A helical minibinder against a SpoVG family protein

A phenylalanine on one of the target's strands lies at the centre of this site, with other aromatic rings, charged side chains and a glycine-rich loop around it. The target is a septation protein of the SpoVG family from the Nitrospinae/Tectomicrobia group, possibly a single domain of it. All structures and effects described here are model predictions, untested by experiment.

Target sequence: MSSLQITDVKVYPFDTTGAGGKIKAFAEVVFNDALLIKGLKVVQGTGGGLFVSFPTQRSREGHFHELVVPLDNSIREMIRKKVIEEYKKLE

Starting binder, 83 residues: GVVVDFDAVDPKYLEKAFDDDSVAAIAVFLLRKQGIDLRSLSEKDKNDILDRFIDKLGNPEFRLYRSDIRRKFDENMEYALRQ

Modelled complex:
């Protein structure tokens, strides 16, 4: 109960059409069998490396706000590592 | 006009259309899955396709940001064509 652990990851890749542009897949993670986070994206950066984009919402003024914000960098890295690991298994 | 079947969309991809980037990416994905030649689409075709897709999603906020979504749609189409 005192720590967050990822207990499931699902990755939904775009096929080989290139249709997603830099977005290579959508992803979802479950924490502690109790909390589902949707709207994650696997994104290829300009240098070719992969990172994970968190779900955002656009404000009326056009600014983007993250809807899920890891307050601890270790949690952000845990999500990134697990999502990218699962994405690479599907390549 | 160009005929796109938005009712044949896998619901798991529809539910991932949360923001401008995902709406644009999914729209291009659907065109490719249905065998539509991206090179053949006129500006009117692209506008009609996006309008119908945004209507299908049922979120009126995407209409407010239609021009931003169209720009990302064009970017994704060019990326797909160069692959």
């Amino acid at each position: 109960m005192s720590s967050l652990q990822i207990t499931d990851v699902k990755v939904y890749p775009f096929d080989t059409t290139g249709a997603g542009g830099k977005i290579k897949a959508f992803a979802e993670v479950v924490f502690n069998d109790a909390l589902l986070i949707k709207g994650l994206k696997v994104v290829q950066g300009t240098g070719g490396g992969l990172f994970v984009s968190f779900p955002t919402q656009r404000s009326r003024e056009g600014h983007f706000h993250e809807l899920v914000v890891p307050l601890d960098n270790s949690i952000r890295e845990m999500i990134r590592k697990k999502v990218i690991e699962e994405y690479k298994k599907l390549e | 006009g160009v005929v796109v079947d938005f009712d044949a969309v896998d619901p798991k991809y529809l539910e991932k259309a949360f923001d401008d980037d995902s709406v644009a990416a999914i729209a291009v994905f659907l065109l490719r899955k249905q065998g539509i030649d991206l090179r053949s689409l006129s500006e009117k075709d692209k506008n009609d396709i996006l309008d119908r897709f945004i209507d299908k999603l049922g979120n009126p906020e995407f209409r407010l940001y239609r021009s931003d979504i169209r720009r990302k749609f064009d970017e994704n189409m060019e990326y797909a064509l160069r692959q």

Every swap is made in the binder, and each variant is compared with the baseline, the best design up to that point.

The first variant is E15W+D19H+K33Y+D68W. Binder E15 lies near the like-charged target E28, while D19, K33 and D68 form salt bridges with target K41, D15 and R58, respectively; D19 also hydrogen-bonds to target T56. The modelled interaction gets weaker, with no reliable placement of the binder. Trading salt bridges for rings probably costs more than removing a repulsion gains.

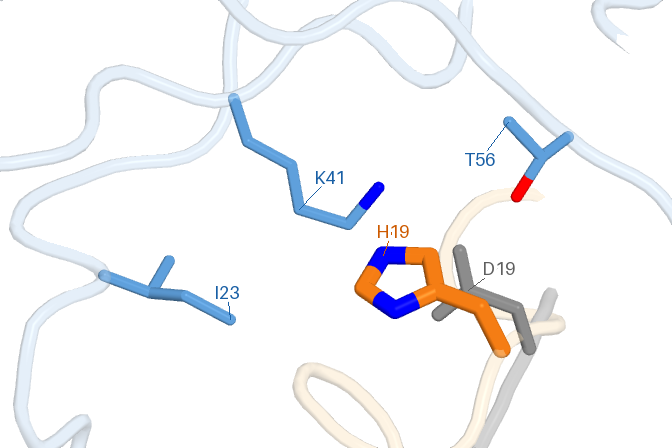
D19H laid onto the earlier pose near target I23, K41 and T56, with the old side chain gray, the new one orange and target residues blue. Each close-up shows one of several predicted models, with close polar atoms joined by dashes; the text follows the consensus of the predictions, so the two can differ.

D19A+I26A trims the loop aspartate that holds target K41 and T56, and the helix 2 isoleucine that rests on target F26. This variant is predicted to bind more weakly, and its position is uncertain. Alanine offers neither the charge nor the bulk, though either loss could be responsible.

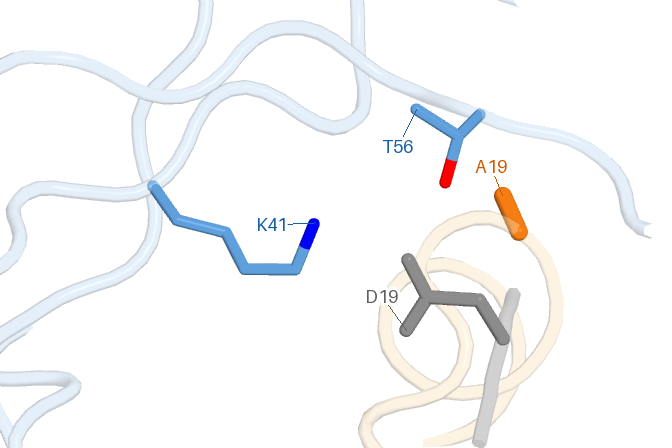
D19A laid onto the earlier pose, beside target K41 and T56.

Y13I replaces a helix 1 tyrosine that hydrogen-bonds to the backbone of target P13. The modelled interaction gets stronger, and I13 enters the baseline. The binder shifts, with I13 against target F14 and F26. Binder F29, R32 and A80 gain contacts with target T16, the A19 backbone and G20, respectively, while binder I26 leaves target F26. A compact hydrophobic side chain seems to suit these rings better than a long one with a polar tip.

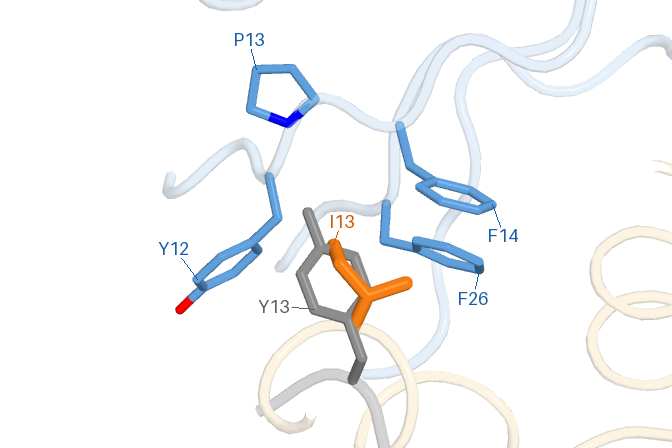
Y13I with target Y12, P13, F14 and F26.

In F29L+A80L, the outgoing phenylalanine of helix 2 covers target F14, T16 and A19, and the alanine of helix 4 touches target G20. Predicted binding is much weaker, and no dependable pose emerges. Leucine may be too small to replace the ring, too large to sit against the glycine, or both.

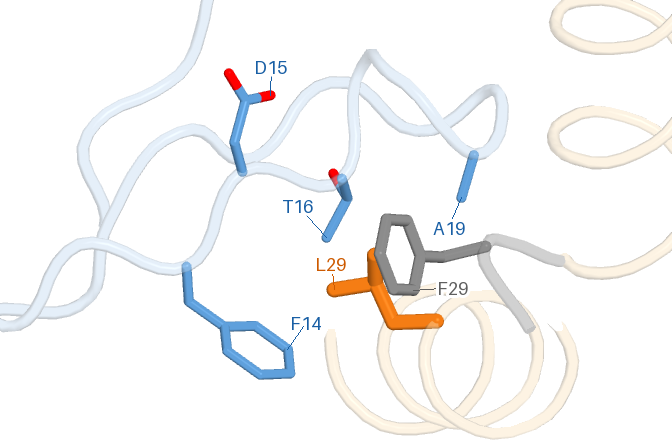
F29L with target F14, D15, T16 and A19.

R71Q+K72A removes two positive charges from helix 4, where R71 has no lasting contact and K72 leans on target F64. The variant is predicted to bind more tightly, and both swaps are kept. Q71 lies against target R58, which A72 only grazes, and binder E75 takes over the R58 salt bridge from D68. Binder I26 also returns to target F26. Less positive charge plausibly makes this helix a better neighbour for the arginine.

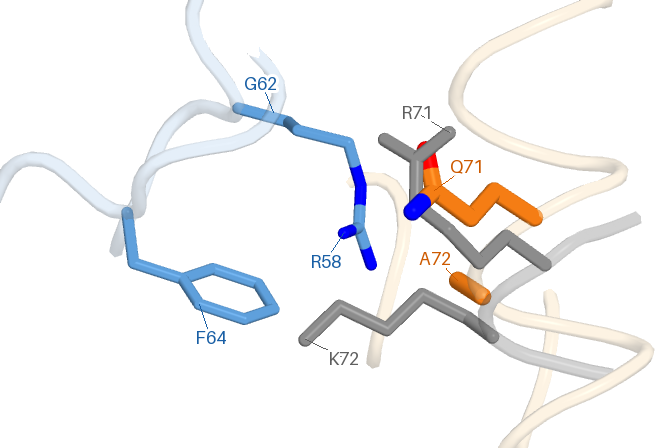
R71Q+K72A with target R58, G62 and F64.

K16Q+A17V alters the end of helix 1 and the adjoining loop. Binder K16 lies across target Y12 and F26 and pairs with target E28; A17 makes no steady contact. The modelled interaction gets much stronger, making this the baseline. Q16 keeps the aromatic contacts, reaches target K38, and hydrogen-bonds to target E28 and the G39 backbone. Binder D21 gains a salt bridge to target K41, while D20 loses its bridge to target R58. The amide's hydrogen bonds are a likely explanation, although V17, still away from the target, could help by shaping the loop.

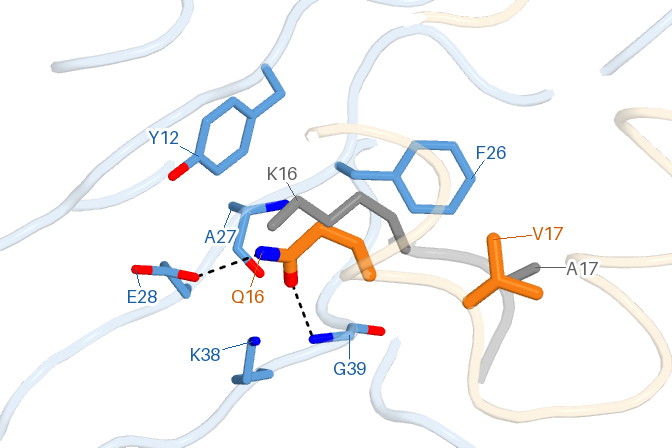
K16Q+A17V with target Y12, F26, A27, E28, K38 and G39.

F18W+I26K+E75D+Y79L spans the interface. Binder F18 touches target K38 and G39, I26 sits on target F14 and F26, E75 pairs with target R58, and Y79 meets target G20 and K22. The prediction is for far weaker binding, without a settled pose. A lysine pressed against aromatic rings in place of isoleucine is one suspect, but the other swaps may share the blame.

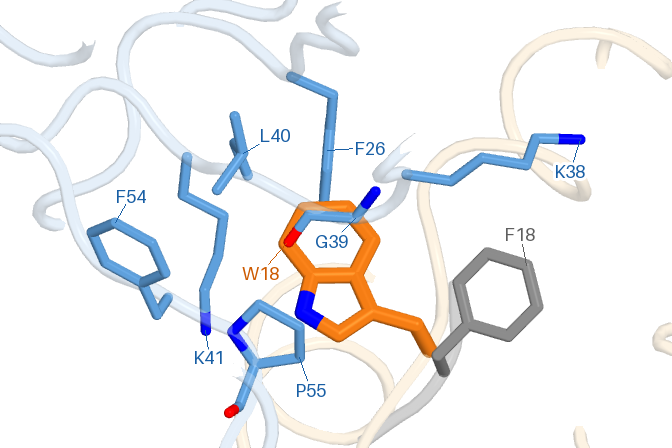
F18W laid onto the earlier pose, near target F26, K38, G39, L40, K41, F54 and P55.

D21E lengthens the helix 2 acid that pairs with target K41. The modelled interaction is essentially unchanged, and the baseline stays. E21 has no steady partner, which suggests that this salt bridge contributes little, perhaps because binder D19 already engages the same lysine.

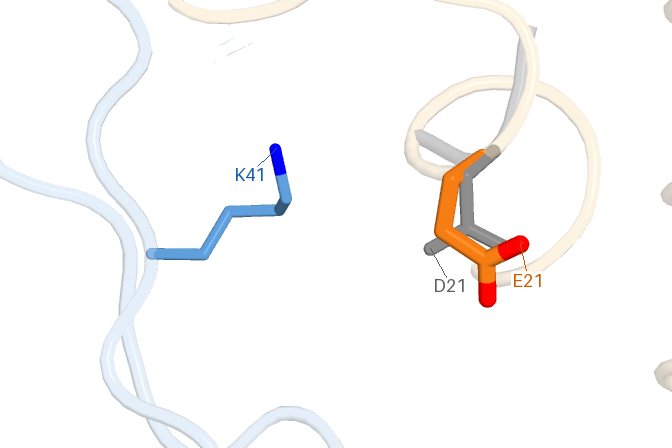
D21E beside target K41.

F18Q puts an amide in place of the loop ring that lies on target K38 and G39. Predicted binding holds about level, and the swap is set aside. Q18 keeps those contacts and adds target P55, while binder Q16 loses touch with K38. The position apparently does not need an aromatic ring.

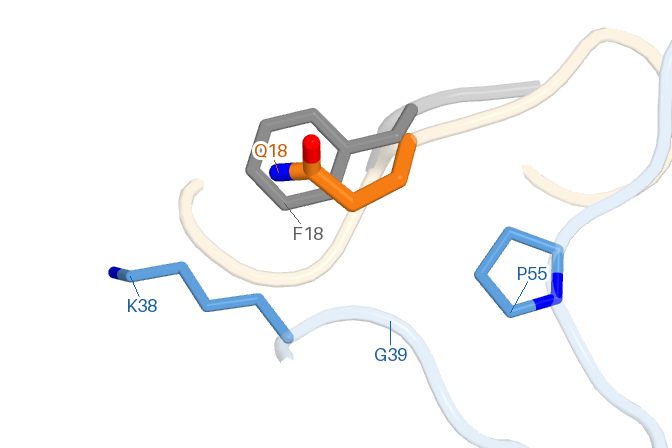
F18Q with target K38, G39 and P55.

Q16M exchanges the glutamine bonded to target E28 and the G39 backbone for a nonpolar side chain of similar size. The modelled interaction gets much weaker. M16 still lies against target Y12, F26 and K38, and touches E28, but the hydrogen bonds are gone; a new one from binder S22 to target K41 does not compensate. Filling the space seems insufficient where the target's polar groups need a partner.

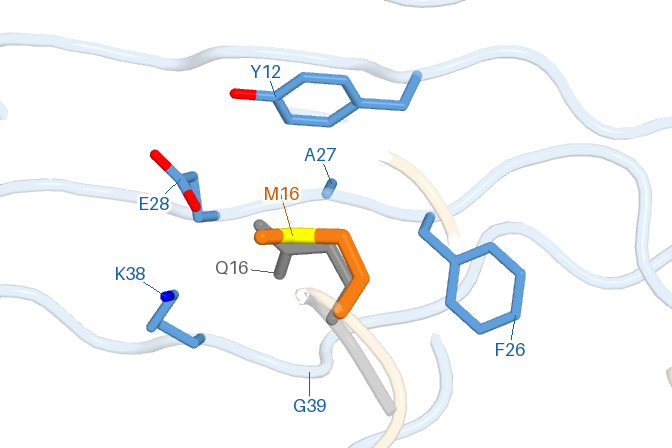
Q16M with target Y12, F26, A27, E28, K38 and G39.

A72P changes a helix 4 residue with no steady target contact. The binder is predicted to bind far more weakly. P72 makes no contact either, yet binder Y79 loses target G20 and binder D21 loses target K41. Proline lacks the backbone NH that a helix relies on, so it probably distorts the scaffold.

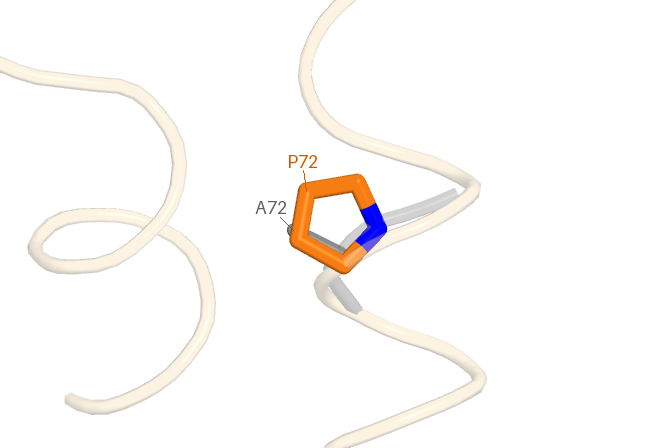
A72P with the old binder laid onto the new pose and no target residue close enough to draw.

In F18G+S22L+R32K+A80G, the original residues touch target K38 and G39 (binder F18), F26 (binder S22), A19 and its backbone (binder R32), and G20 (binder A80). Modelled binding weakens sharply, and the binder cannot be placed with confidence. The glycines may loosen the backbone and leucine may crowd target F26, but these effects cannot be separated.

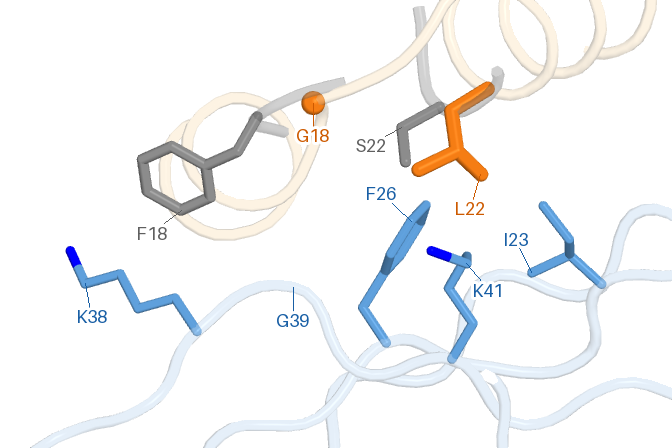
S22L and F18G with target I23, F26, K38, G39 and K41.

Q16K+F29S restores lysine in place of the amide bonded to target E28 and G39, and removes the ring covering target F14, T16 and A19. The modelled interaction gets far weaker, with no trustworthy pose. Earlier designs docked with lysine here, so losing the ring probably adds to any cost of losing the amide.

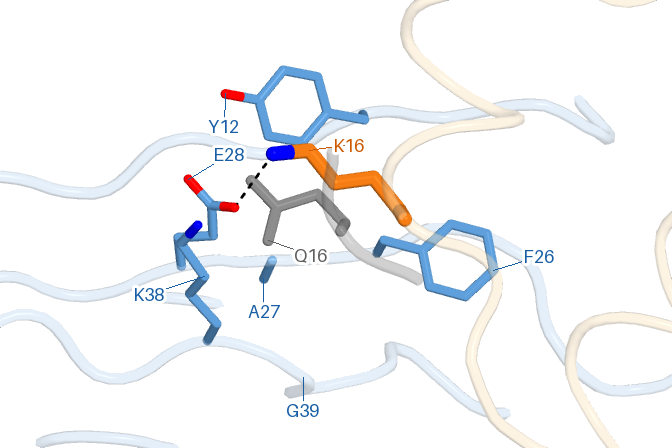
Q16K with target Y12, F26, A27, E28, K38 and G39.

E15R+F18Q reverses the charge of a helix 1 residue that only brushes target K38, and again replaces the ring on target K38 and G39. Predicted binding is much the same, so the baseline stands. R15 hydrogen-bonds to K38 through its backbone, Q18 adds target P55, and binder Q16 again loses K38. Since F18Q alone is also neutral, the charge at binder position 15 seems to matter little.

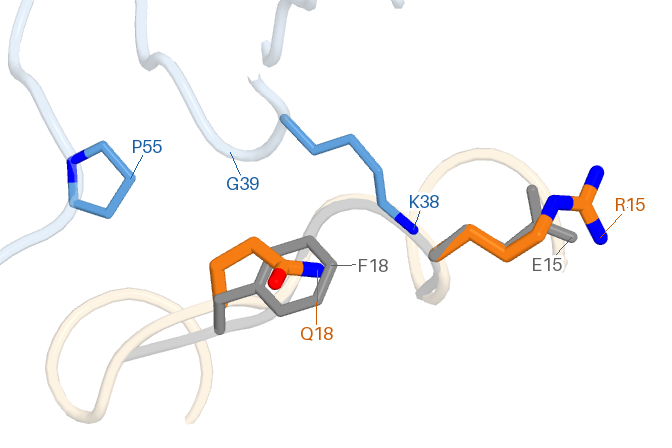
F18Q and E15R with target K38, G39 and P55.

F18Y+S22D adds a hydroxyl to that same ring and puts an acid in place of the serine touching target F26. This variant is predicted to bind more weakly. Y18 hydrogen-bonds to target K38, D22 pairs with target K41, and binder D20 regains target R58. However, binder Q16 loses its hydrogen bond to target E28 and its contact with K38, and binder K12 leaves target Y12. The new polar contacts may come at the expense of better ones, and a charge beside target F26 may itself be costly.

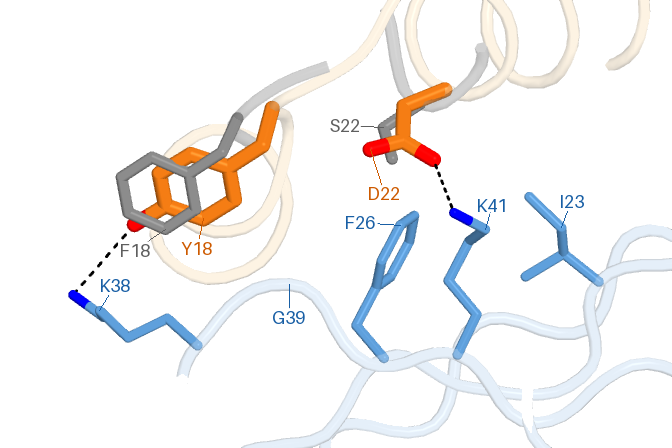
F18Y+S22D with target I23, F26, K38, G39 and K41.

E15R+F18Q+D21E+S22A changes the binder residues by target K38 and G39 (E15 and F18), the acid paired with target K41, and the serine on target F26. The modelled interaction gets stronger, and all four swaps pass into the baseline. R15 only skims K38, which binder Q16 no longer touches; Q18 adds target P55, E21 rests against K41, and A22 stays on F26. The other swaps made little difference earlier, which points toward a small nonpolar residue suiting the target's ring, but S22A is never tried alone.

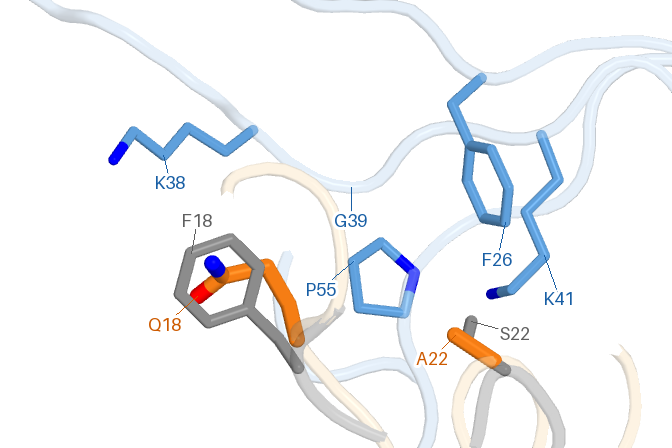
F18Q and S22A with target F26, K38, G39, K41 and P55.

I13V+Q18N+A22L+Y65F shortens binder I13, on target Y12, F14 and F26, and binder Q18, on target K38, G39 and P55. It also enlarges A22, on target F26, and takes the hydroxyl from Y65, on target Q57. Much weaker binding is predicted, and no clear pose is found. Crowding by leucine is again possible, as is lost reach in the shortened side chains.

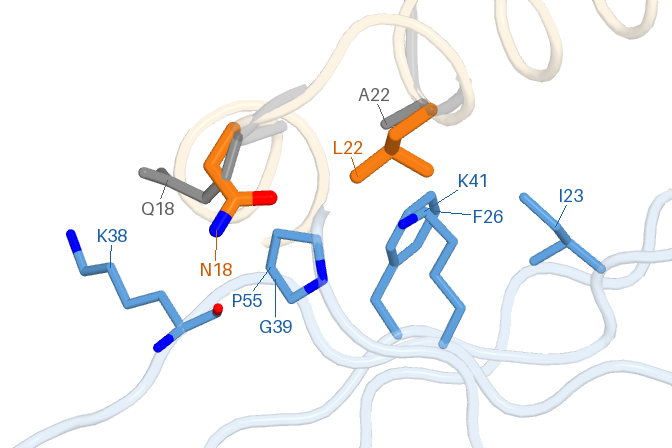
Q18N and A22L laid onto the earlier pose, near target I23, F26, K38, G39, K41 and P55.

The best design overall carries Y13I+E15R+K16Q+A17V+F18Q+D21E+S22A+R71Q+K72A. It is predicted to bind far more tightly than the starting binder, through a confidently modelled interface.

Final sequence: GVVVDFDAVDPKILRQVQDDEAVAAIAVFLLRKQGIDLRSLSEKDKNDILDRFIDKLGNPEFRLYRSDIRQAFDENMEYALRQ

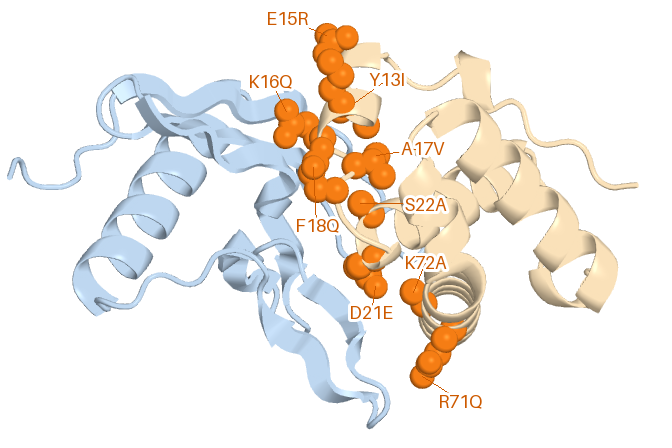
The final complex, with the target pale blue, the binder pale orange and side chains that differ from the start as orange spheres.

The predictions favor hydrophobic cover for target Y12, F14 and F26, supplied by isoleucine at binder positions 13 and 26, phenylalanine at 29 and a small residue such as alanine at 22. At binder position 16 they favor glutamine, which lies on the rings while hydrogen-bonding to target E28 and the G39 backbone. Binder D19 and E75 provide acids for target K41 and R58, with neutral residues at 71 and 72, while binder R32, Y79 and A80 meet the target's glycine-rich loop. Binder positions 15, 18 and 21 appear more tolerant. The clearest things to avoid are methionine at 16 and proline at 72. On evidence from combined swaps only, the predictions also argue against bulk or charge at 22, lysine or alanine at 26, and losing the acid at 19 or the ring at 29.